Researcher: The target is general secretion pathway protein A from Pseudomonas, possibly just one domain of it: MAAAAKPAAGSNWYSSQAPGHYVVQILGTSSEATAQAYIAEQGGEYRYFKKTLQGKPLYVITYGNFPDRAAALAAIKVLPAKVQAGKPWPRTVASVQQELGASR

The starting binder is an antibody Fv: VH: QVQLVQSGAEVKKPGASVKVSCKASGYTFTDHYINWMRQAPGQGLEWMGWINPLTGFATYADKFQGRVTFTLDTSISTAYMELSRLRSDDTAVYYCARDMLRDGYPSAFDIWGQGTLVTVSS VL: DVVMTQSPLSLPVTLGQPASISCRSSQSVVNSNGKTQLHWYLQKPGQSPQLLIYEVSNRFSGVPDRFSGSGSGTDFTLKISRVEAEDVGVYYCMQNSQDPATFGQGTKLEIK

Folding the sequences together gives this model.
């Protein structure tokens, strides 16, 4: 049986998105393997990026790409109940790009 | 000015229900989670749960599961908390509070309602 | 559930003197975003709680700079450098890193 390819951190994807757009932040984890498993299980529009928090890696999972905050907020309605219980919230692509730049 | 204004004090008998309102003004109601707390006389604060005003999704502390319901009327920027099958130890001041809007996550409760005294007595 | 333990529970203080309140959590209060969700509130007599310090050490808007927060791991401290009469009330620490959000028992600050 073929093993599914492990998803990779999407830093190039976030860098190529319009900075005024929004993603929905789902959760963070200190384990890249956990983030990769989450993405592989959920599929679709889930991605993750790595940032440094207090000198340690944190892997942040996001959902989608939305042209404005209202669209991102509306997308929360269609997320599974387990995901909604984690208090997902929109953030700008610019804020993600800034965190990716700070890790260089 | 950003504020949460709650409905007035209520006196109830055991077995009844109470519905407390929390009206938001000065900000976009659907932008912040609403939390509910209570404080029995002379006691500390107890969290009851939260609701997302945009989606209607709510979570309740286990102690209140099955007795409390959070609802909304977004047309008037108002959240409601209904507590059923009241007993004397439900006598408390009930508070609503919004969480701070932080980029990518909710944080502390920055704005609180003034509180609603609910007295349950036979 | 995360248990928040405050000490002291009663804190008589001479006007103009420093005060210190301890808060200890039974487990980590770091949420999934890596933020330490430990906050401090003041409830003045007859009022609703008001936010003083969020995320360990950040002073909320309008809070005087005589208030400061610190800590790491499971041990946190609120300090008042010079207590004023308006500081009277009950101080609560709170965590909301995970549900249920939980409060400490409160510390009643009084001028002696």
């Amino acid at each position: 049986m073929a093993a599914a390819a492990k998803p990779a951190a999407g830093s190039n994807w976030y860098s190529s998105q319009a900075p005024g757009h929004y993603v929905v932040q789902i959760l963070g984890t200190s384990s890249e393997a956990t983030a990769q498993a989450y993405i592989a299980e959920q599929g679709g529009e889930y991605r993750y990026f790595k940032k440094t928090l207090q000198g340690k890696p944190l892997y942040v999972i996001t959902y989608g790409n939305f042209p404005d905050r209202a669209a991102a907020l509306a997308a929360i309605k269609v997320l599974p109940a387990k995901v909604q219980a984690g208090k997902p919230w929109p953030r700008t692509v610019a804020s993600v790009q800034q965190e990716l730049g700070a890790s260089r | 000015q950003v504020q949460l204004v709650q409905s007035g004090a209520e006196v109830k008998k055991p077995g009844a229900s109470v519905k407390v309102s929390c009206k938001a003004s000065g900000y976009t109601f659907t932008d912040h989670y609403i939390n509910w707390m209570r404080q029995a006389p002379g006691q500390g604060l107890e969290w009851m749960g939260w609701i997302n005003p945009l989606t209607g999704f709510a979570t309740y502390a286990d102690k209140f599961q099955g007795r409390v319901t959070f609802t909304l009327d977004t047309s008037i920027s108002t959240a409601y908390m209904e507590l059923s099958r009241l007993r004397s130890d439900d006598t408390a001041v009930y508070y609503c509070a919004r969480d701070m809007l932080r980029d990518g996550y909710p944080s502390a409760f920055d704005i609180w309602g003034q509180g609603t005294l609910v007295t349950v007595s036979s | 559930d995360v248990v928040m333990t405050q000490s002291p529970l009663s804190l008589p203080v001479t006007l103009g003197q420093p005060a210190s309140i301890s808060c200890r959590s039974s487990q980590s209060v770091v949420n999934s975003n890596g933020k330490t969700q430990l906050h401090w509130y003041l409830q003045k007599p007859g009022q609703s709680p008001q936010l003083l310090i969020y995320e360990v050490s950040n002073r909320f808007s309008g809070v005087p700079d005589r208030f400061s927060g610190s800590g790491s791991g499971t041990d946190f401290t609120l300090k008042i450098s010079r207590v004023e009469a308006e500081d009277v009330g009950v101080y609560y620490c709170m965590q909301n890193s995970q549900d249920p959000a939980t409060f400490g028992q409160g510390t009643k600050l009084e001028i002696k």

Where do they meet?

Modeller: I mark antibody residues HC for heavy chain or LC for light chain, and unmarked residues are the target's. Numbering runs sequentially along each chain. The first two heavy-chain loops, CDR-H1 and CDR-H2, cover a helical surface from R69 to A85. CDR-H1 and CDR-H3 meet around K87 and W89, while the light chain's CDR-L1 lies along the strand from Q25 to G28. All structures and binding changes here are computational predictions, not observations.

Researcher: What happens with LC S32N and LC N33F?

Modeller: This mutant ranks higher and becomes the reference, the design that later mutants are built on and compared with. In CDR-L1, LC S32 makes a backbone hydrogen bond with G28, and LC N33 hydrogen-bonds to Q25. Both bonds go. The new asparagine only grazes the target, but the phenylalanine lies against Q25, I26 and L27. Covering this partly nonpolar strand may be worth more than the lost bonds, though neither mutation is isolated.

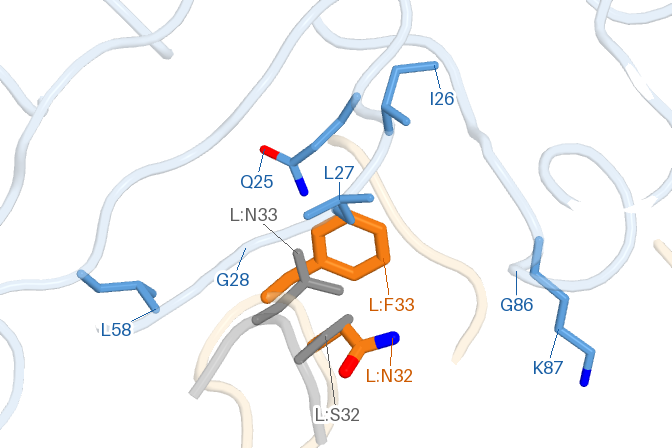
LC S32N and LC N33F near Q25 to G28, with old side chains gray, new ones orange and target residues blue. These views use one predicted model apiece and draw its polar contacts as dashes; the text goes by what most predictions agree on, which may be fewer bonds.

Researcher: And HC D31E with HC Y105K?

Modeller: The pair underperforms in silico. Either acid at HC 31 forms a salt bridge with R69. In CDR-H3, a tyrosine that brushes Q25 and W89 becomes a lysine near the likewise positive R91, and HC D103 and HC G104 lose hydrogen bonds to S95 and Q25. Repulsion may be unsettling the loop.

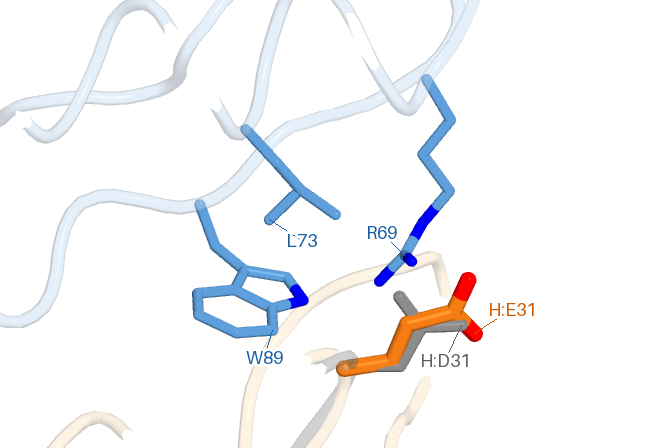
HC D31E beside R69, L73 and W89.

Researcher: What about HC H32Y with LC F33Y, LC K35R and LC T36N?

Modeller: That mutant ranks far lower. HC 32 loses its faint contact with W89. LC Y33 stays against Q25 and L27 and hydrogen-bonds to the I26 backbone, LC 35 remains a positive charge near K51, and LC 36 stays out of contact. Elsewhere, HC T55 loses its bond to Q84, and HC D103 lets go of R91 and S95. Those losses may matter, but no single mutation can be blamed.

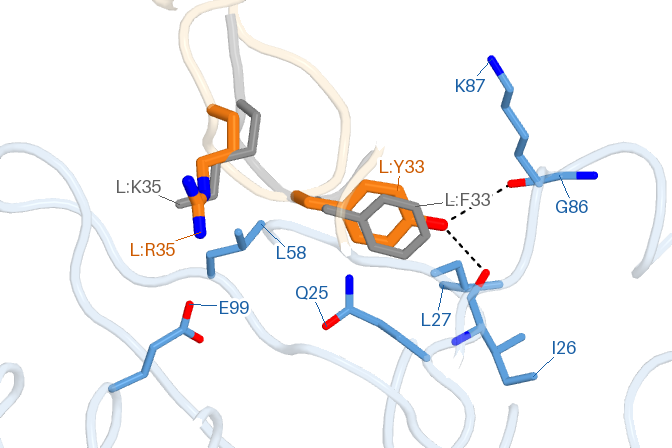
LC F33Y and LC K35R, with Q25, I26, L27 and E99.

Researcher: Suppose LC K35R comes with HC T55S instead?

Modeller: It is less likely to bind than the reference, by the model. HC T55, in CDR-H2, rests against I76 and K77 and hydrogen-bonds to Q84. Serine keeps only the K77 contact, so threonine's methyl group may help seat the residue. The arginine at LC 35 is no longer close to K51 but finds no partner, and its share of the result is unknown.

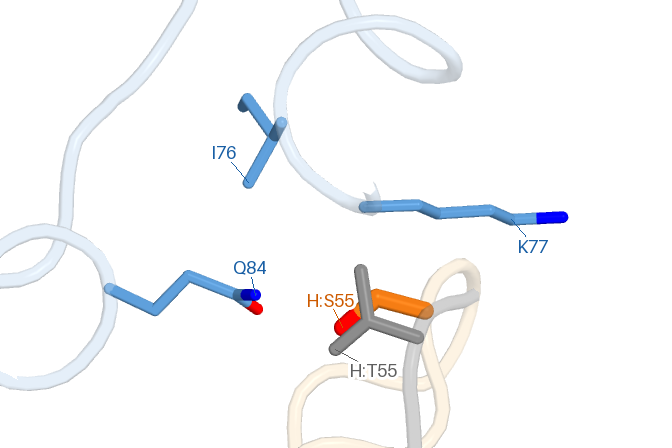
HC T55S beside I76, K77 and Q84.

Researcher: How do HC W50E, HC T55E, HC L101Y and HC P106L fare together?

Modeller: They underperform by a wide margin in silico, and the model cannot place the antibody reliably. In the reference, HC W50 and HC P106 lie against K87, HC T55 against I76 and K77, and HC L101 against W89. Putting two acids and two larger side chains into these packed positions plausibly spoils the fit.

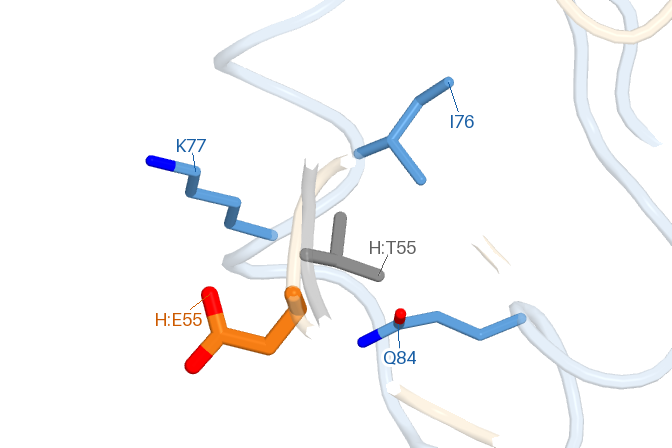
HC T55E laid onto the earlier design's pose, near I76, K77 and Q84.

Researcher: And HC Y33H, HC L54V, HC D103S and LC N32L?

Modeller: This mutant ranks far lower, with no trustworthy structure to inspect. Beforehand, HC Y33 contacts K87, P88 and W89, HC L54 meets L73 and K77, and HC D103 holds R91 and S95, while LC N32 is marginal. All three heavy-chain replacements are smaller and might fall short of their partners.

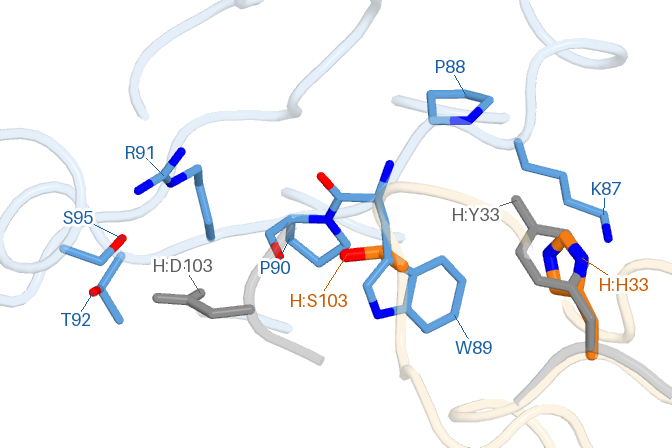
HC D103S and HC Y33H laid onto the earlier design's pose, near K87, W89, R91 and S95.

Researcher: What does LC F33V do alone?

Modeller: It ranks about level, so the reference keeps phenylalanine. Valine retains the Q25 contact but loses I26 and L27, while LC N32 settles against L27. The neighbour may compensate, and an aromatic ring seems dispensable here.

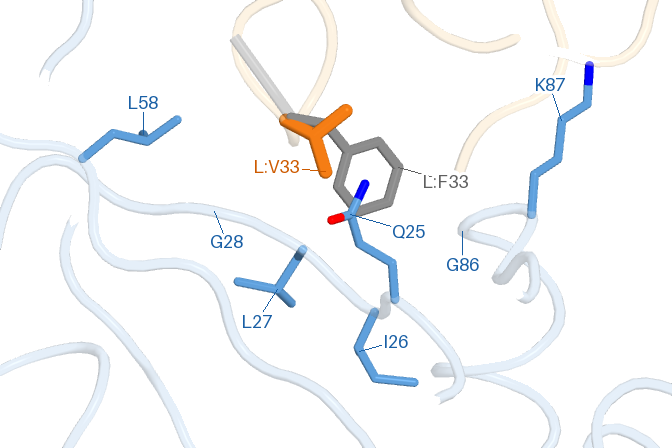
LC F33V beside Q25, I26, L27 and G28.

Researcher: And HC H32L?

Modeller: By the model, it is about as likely to bind, and it is not kept. Leucine turns a glancing CDR-H1 contact with W89 into proper packing, and HC D99 gains a salt bridge with K87. However, hydrogen bonds from HC T55 to Q84 and HC G104 to P90 disappear, so gains and losses may cancel.

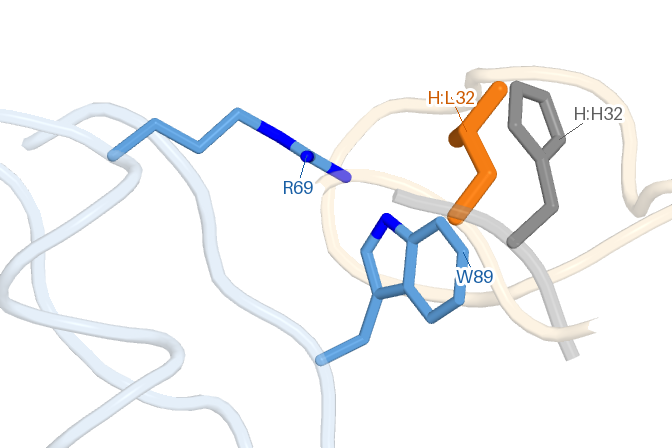
HC H32L near R69 and W89.

Researcher: What comes of HC G104I?

Modeller: The mutant is far less likely to bind, by the model, and its placement is uncertain. This CDR-H3 glycine uses its backbone to hydrogen-bond with Q25 and the backbone of P90. Such a close approach probably leaves no room for a branched side chain, or needs a bend that glycine makes most easily.

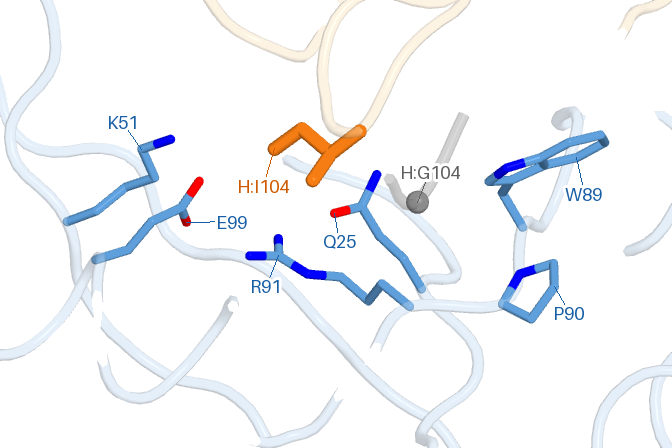
HC G104I with Q25, W89, P90 and R91.

Researcher: How about HC W50R?

Modeller: It ranks far lower and yields no dependable complex. The CDR-H2 tryptophan offers a broad face to A85 and K87. Arginine removes that face and would put a positive charge beside the lysine, and either effect could account for the drop.

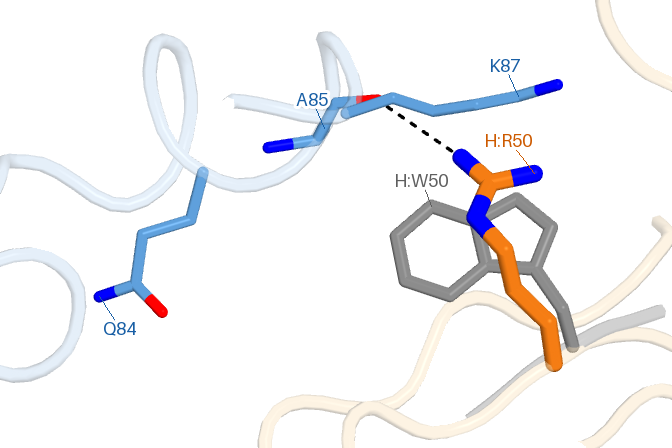
HC W50R beside Q84, A85 and K87.

Researcher: And HC D103G?

Modeller: It underperforms heavily in silico, again without a reliable arrangement. The aspartate lies against R91 and hydrogen-bonds to S95, and its negative charge suits the nearby arginine. Glycine removes that side chain and may also make CDR-H3 too flexible.

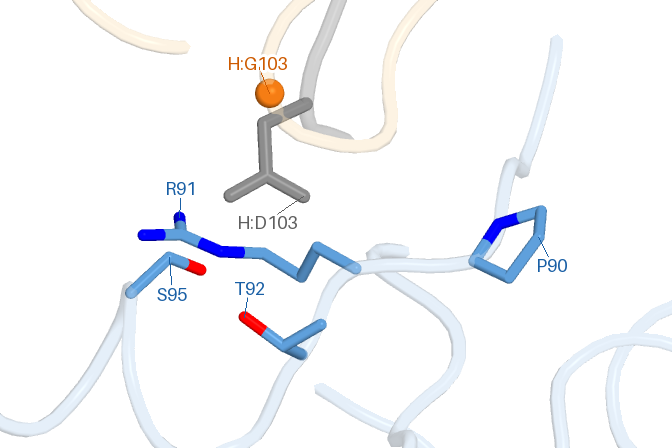
HC D103G near P90, R91, T92 and S95.

Researcher: What is the effect of HC Y33F?

Modeller: It outperforms the reference in silico and replaces it. Removing the hydroxyl costs the hydrogen bond to the P88 backbone, but the ring stays against K87 and W89. Nearby, HC L54 gains I76 and W89, while HC T55 loses I76 and its Q84 bond. The ring appears to be what matters, although these mixed shifts do not clearly explain the gain.

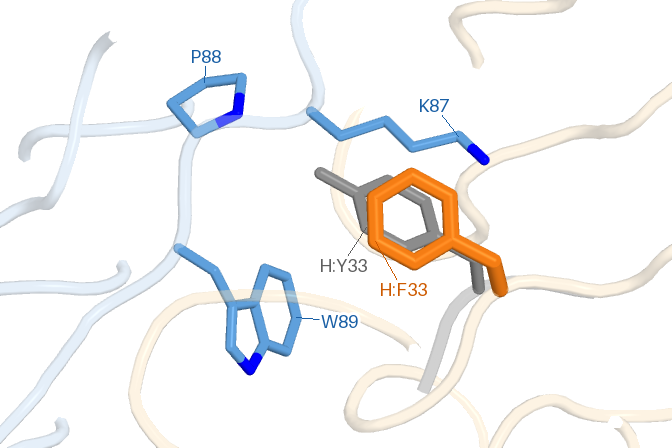
HC Y33F beside K87, P88 and W89.

Researcher: What about LC G34V?

Modeller: That ranks lower. Glycine only skims L53 and L58, whereas valine makes firm contact with L58. Next door, though, LC F33 loses its contact with V60 and its backbone hydrogen bond to K51. The added side chain seems to shift CDR-L1 at its neighbour's expense.

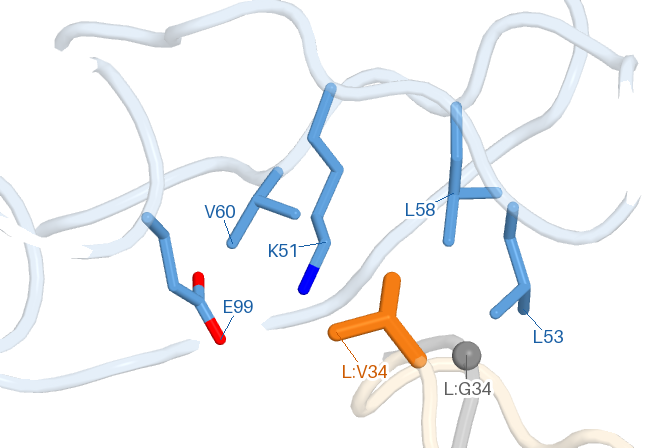
LC G34V with K51, L53, L58 and V60.

Researcher: And HC L101Q?

Modeller: By the model, this mutant is more likely to bind, and it becomes the reference. Glutamine rests against W89 as leucine does. The gains lie elsewhere: HC D103 meets R91 and hydrogen-bonds to the T92 backbone, and LC K35 forms a salt bridge with the target's E99. The benefit may be indirect, through better seating of CDR-H3, even though HC W50 loses A85 and HC L54 loses W89.

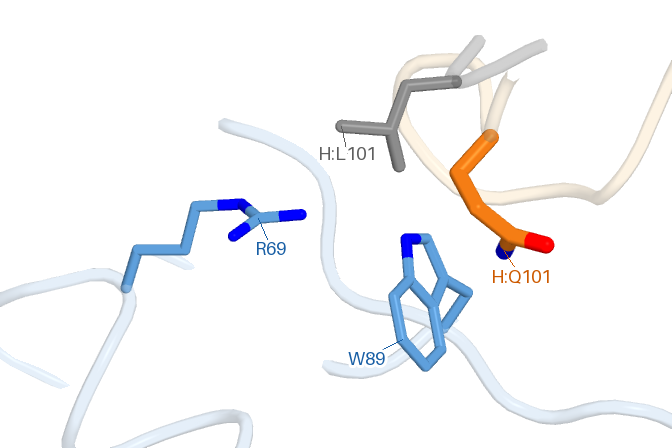
HC L101Q near R69 and W89.

Researcher: How does the combination of HC D31G, HC F57M, HC G104A and LC F33W do?

Modeller: It ranks far lower, and its contacts cannot be predicted with confidence. It removes the acid that pairs with R69, replaces the ring covering A81, Q84 and A85, and enlarges the ring on the Q25 strand. It also adds a side chain at HC 104, a suspect given the isoleucine result, though not a proven cause.

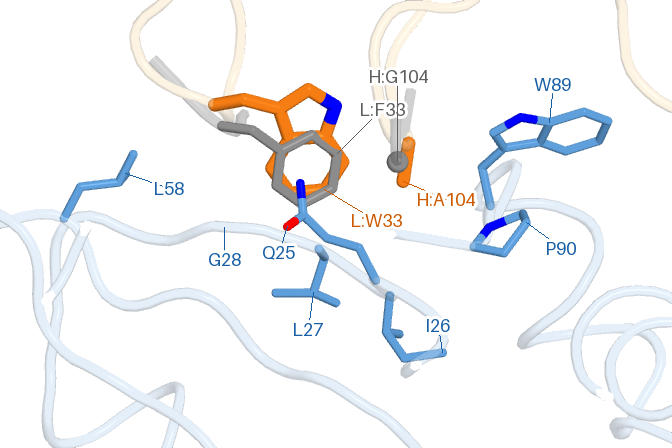
LC F33W and HC G104A, with Q25, L27, W89 and P90.

Researcher: What about HC F33Y, HC Q101M, HC R102E and LC F33Y?

Modeller: The mutant underperforms sharply in silico. HC Y33 regains the P88 bond, and HC M101 keeps the W89 contact. The charge reversal at HC 102 ends light contacts with W89 and P90. LC Y33 bonds to the I26 backbone but gives up G28, V60 and K51, and the salt bridge from LC K35 to E99 goes. Both mutants carrying LC F33Y rank far lower, which is suggestive, but it never appears alone.

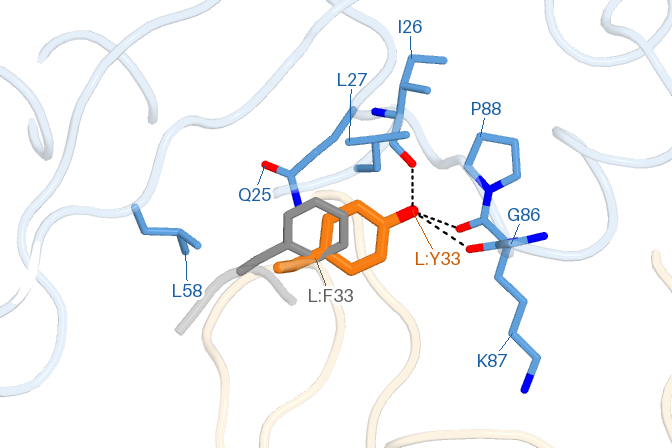
LC F33Y beside Q25, I26, L27 and L58.

Researcher: And HC F33Y and HC Q101M together with HC D31Y and HC L54Y?

Modeller: This one ranks higher and takes over as the reference. HC Y31 trades the salt bridge with R69 for packing against R69 and L73. Where HC L54 touches L73, I76 and K77, tyrosine covers L73 and A74 and hydrogen-bonds to the A70 backbone. HC Y33 recovers its P88 bond, HC M101 stays on W89, and HC T55 bonds to Q84 again. The two new rings plausibly suit the helix's exposed nonpolar surface, but the credit belongs to the set. Since HC F33Y and HC Q101M are tolerated here, the previous mutant's drop more likely involves HC R102E or LC F33Y.

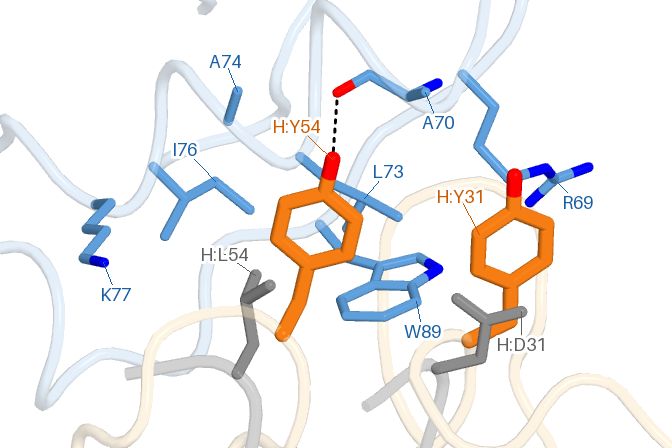
HC L54Y and HC D31Y beside R69, A70, L73 and A74.

Researcher: Which design is best overall?

Modeller: That latest reference, which ranks far higher than the start and has a confidently predicted interface. It carries HC D31Y, HC L54Y, HC L101M, LC S32N and LC N33F, with HC 33 back at its original tyrosine: VH: QVQLVQSGAEVKKPGASVKVSCKASGYTFTYHYINWMRQAPGQGLEWMGWINPYTGFATYADKFQGRVTFTLDTSISTAYMELSRLRSDDTAVYYCARDMMRDGYPSAFDIWGQGTLVTVSS VL: DVVMTQSPLSLPVTLGQPASISCRSSQSVVNNFGKTQLHWYLQKPGQSPQLLIYEVSNRFSGVPDRFSGSGSGTDFTLKISRVEAEDVGVYYCMQNSQDPATFGQGTKLEIK

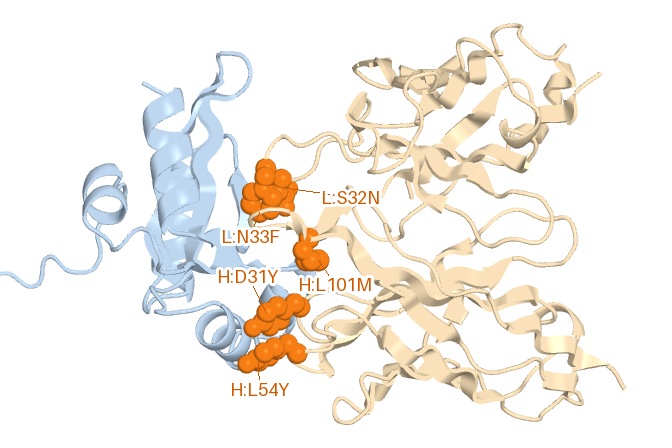
The whole final complex, with the target pale blue, the binder pale orange and side chains that differ from the start as orange spheres.

Researcher: So what does this target want from a binder?

Modeller: The predictions favor an aromatic centre around K87 and W89, with tryptophan at HC 50 and tyrosine or phenylalanine at HC 33. In CDR-H3 they favor aspartate at HC 103 for R91 and S95, and glycine at HC 104 for backbone bonds to Q25 and P90. Single mutations give the clearest support to HC 50, HC 103 and HC 104. HC 101 is more permissive, as leucine, glutamine and methionine all reach W89.

On the helical side, the favored design has tyrosines at HC 31 and HC 54, threonine at HC 55 and phenylalanine at HC 57, though none is tested alone. Along the Q25 strand, the predictions favor a nonpolar LC 33, either phenylalanine or valine, followed by glycine at LC 34.

They argue against adding bulk at either glycine, putting a charge at HC 50, or stripping the side chain from HC 103. More tentatively, they disfavor lysine at HC 105 near R91, glutamate at HC 102 and tyrosine at LC 33.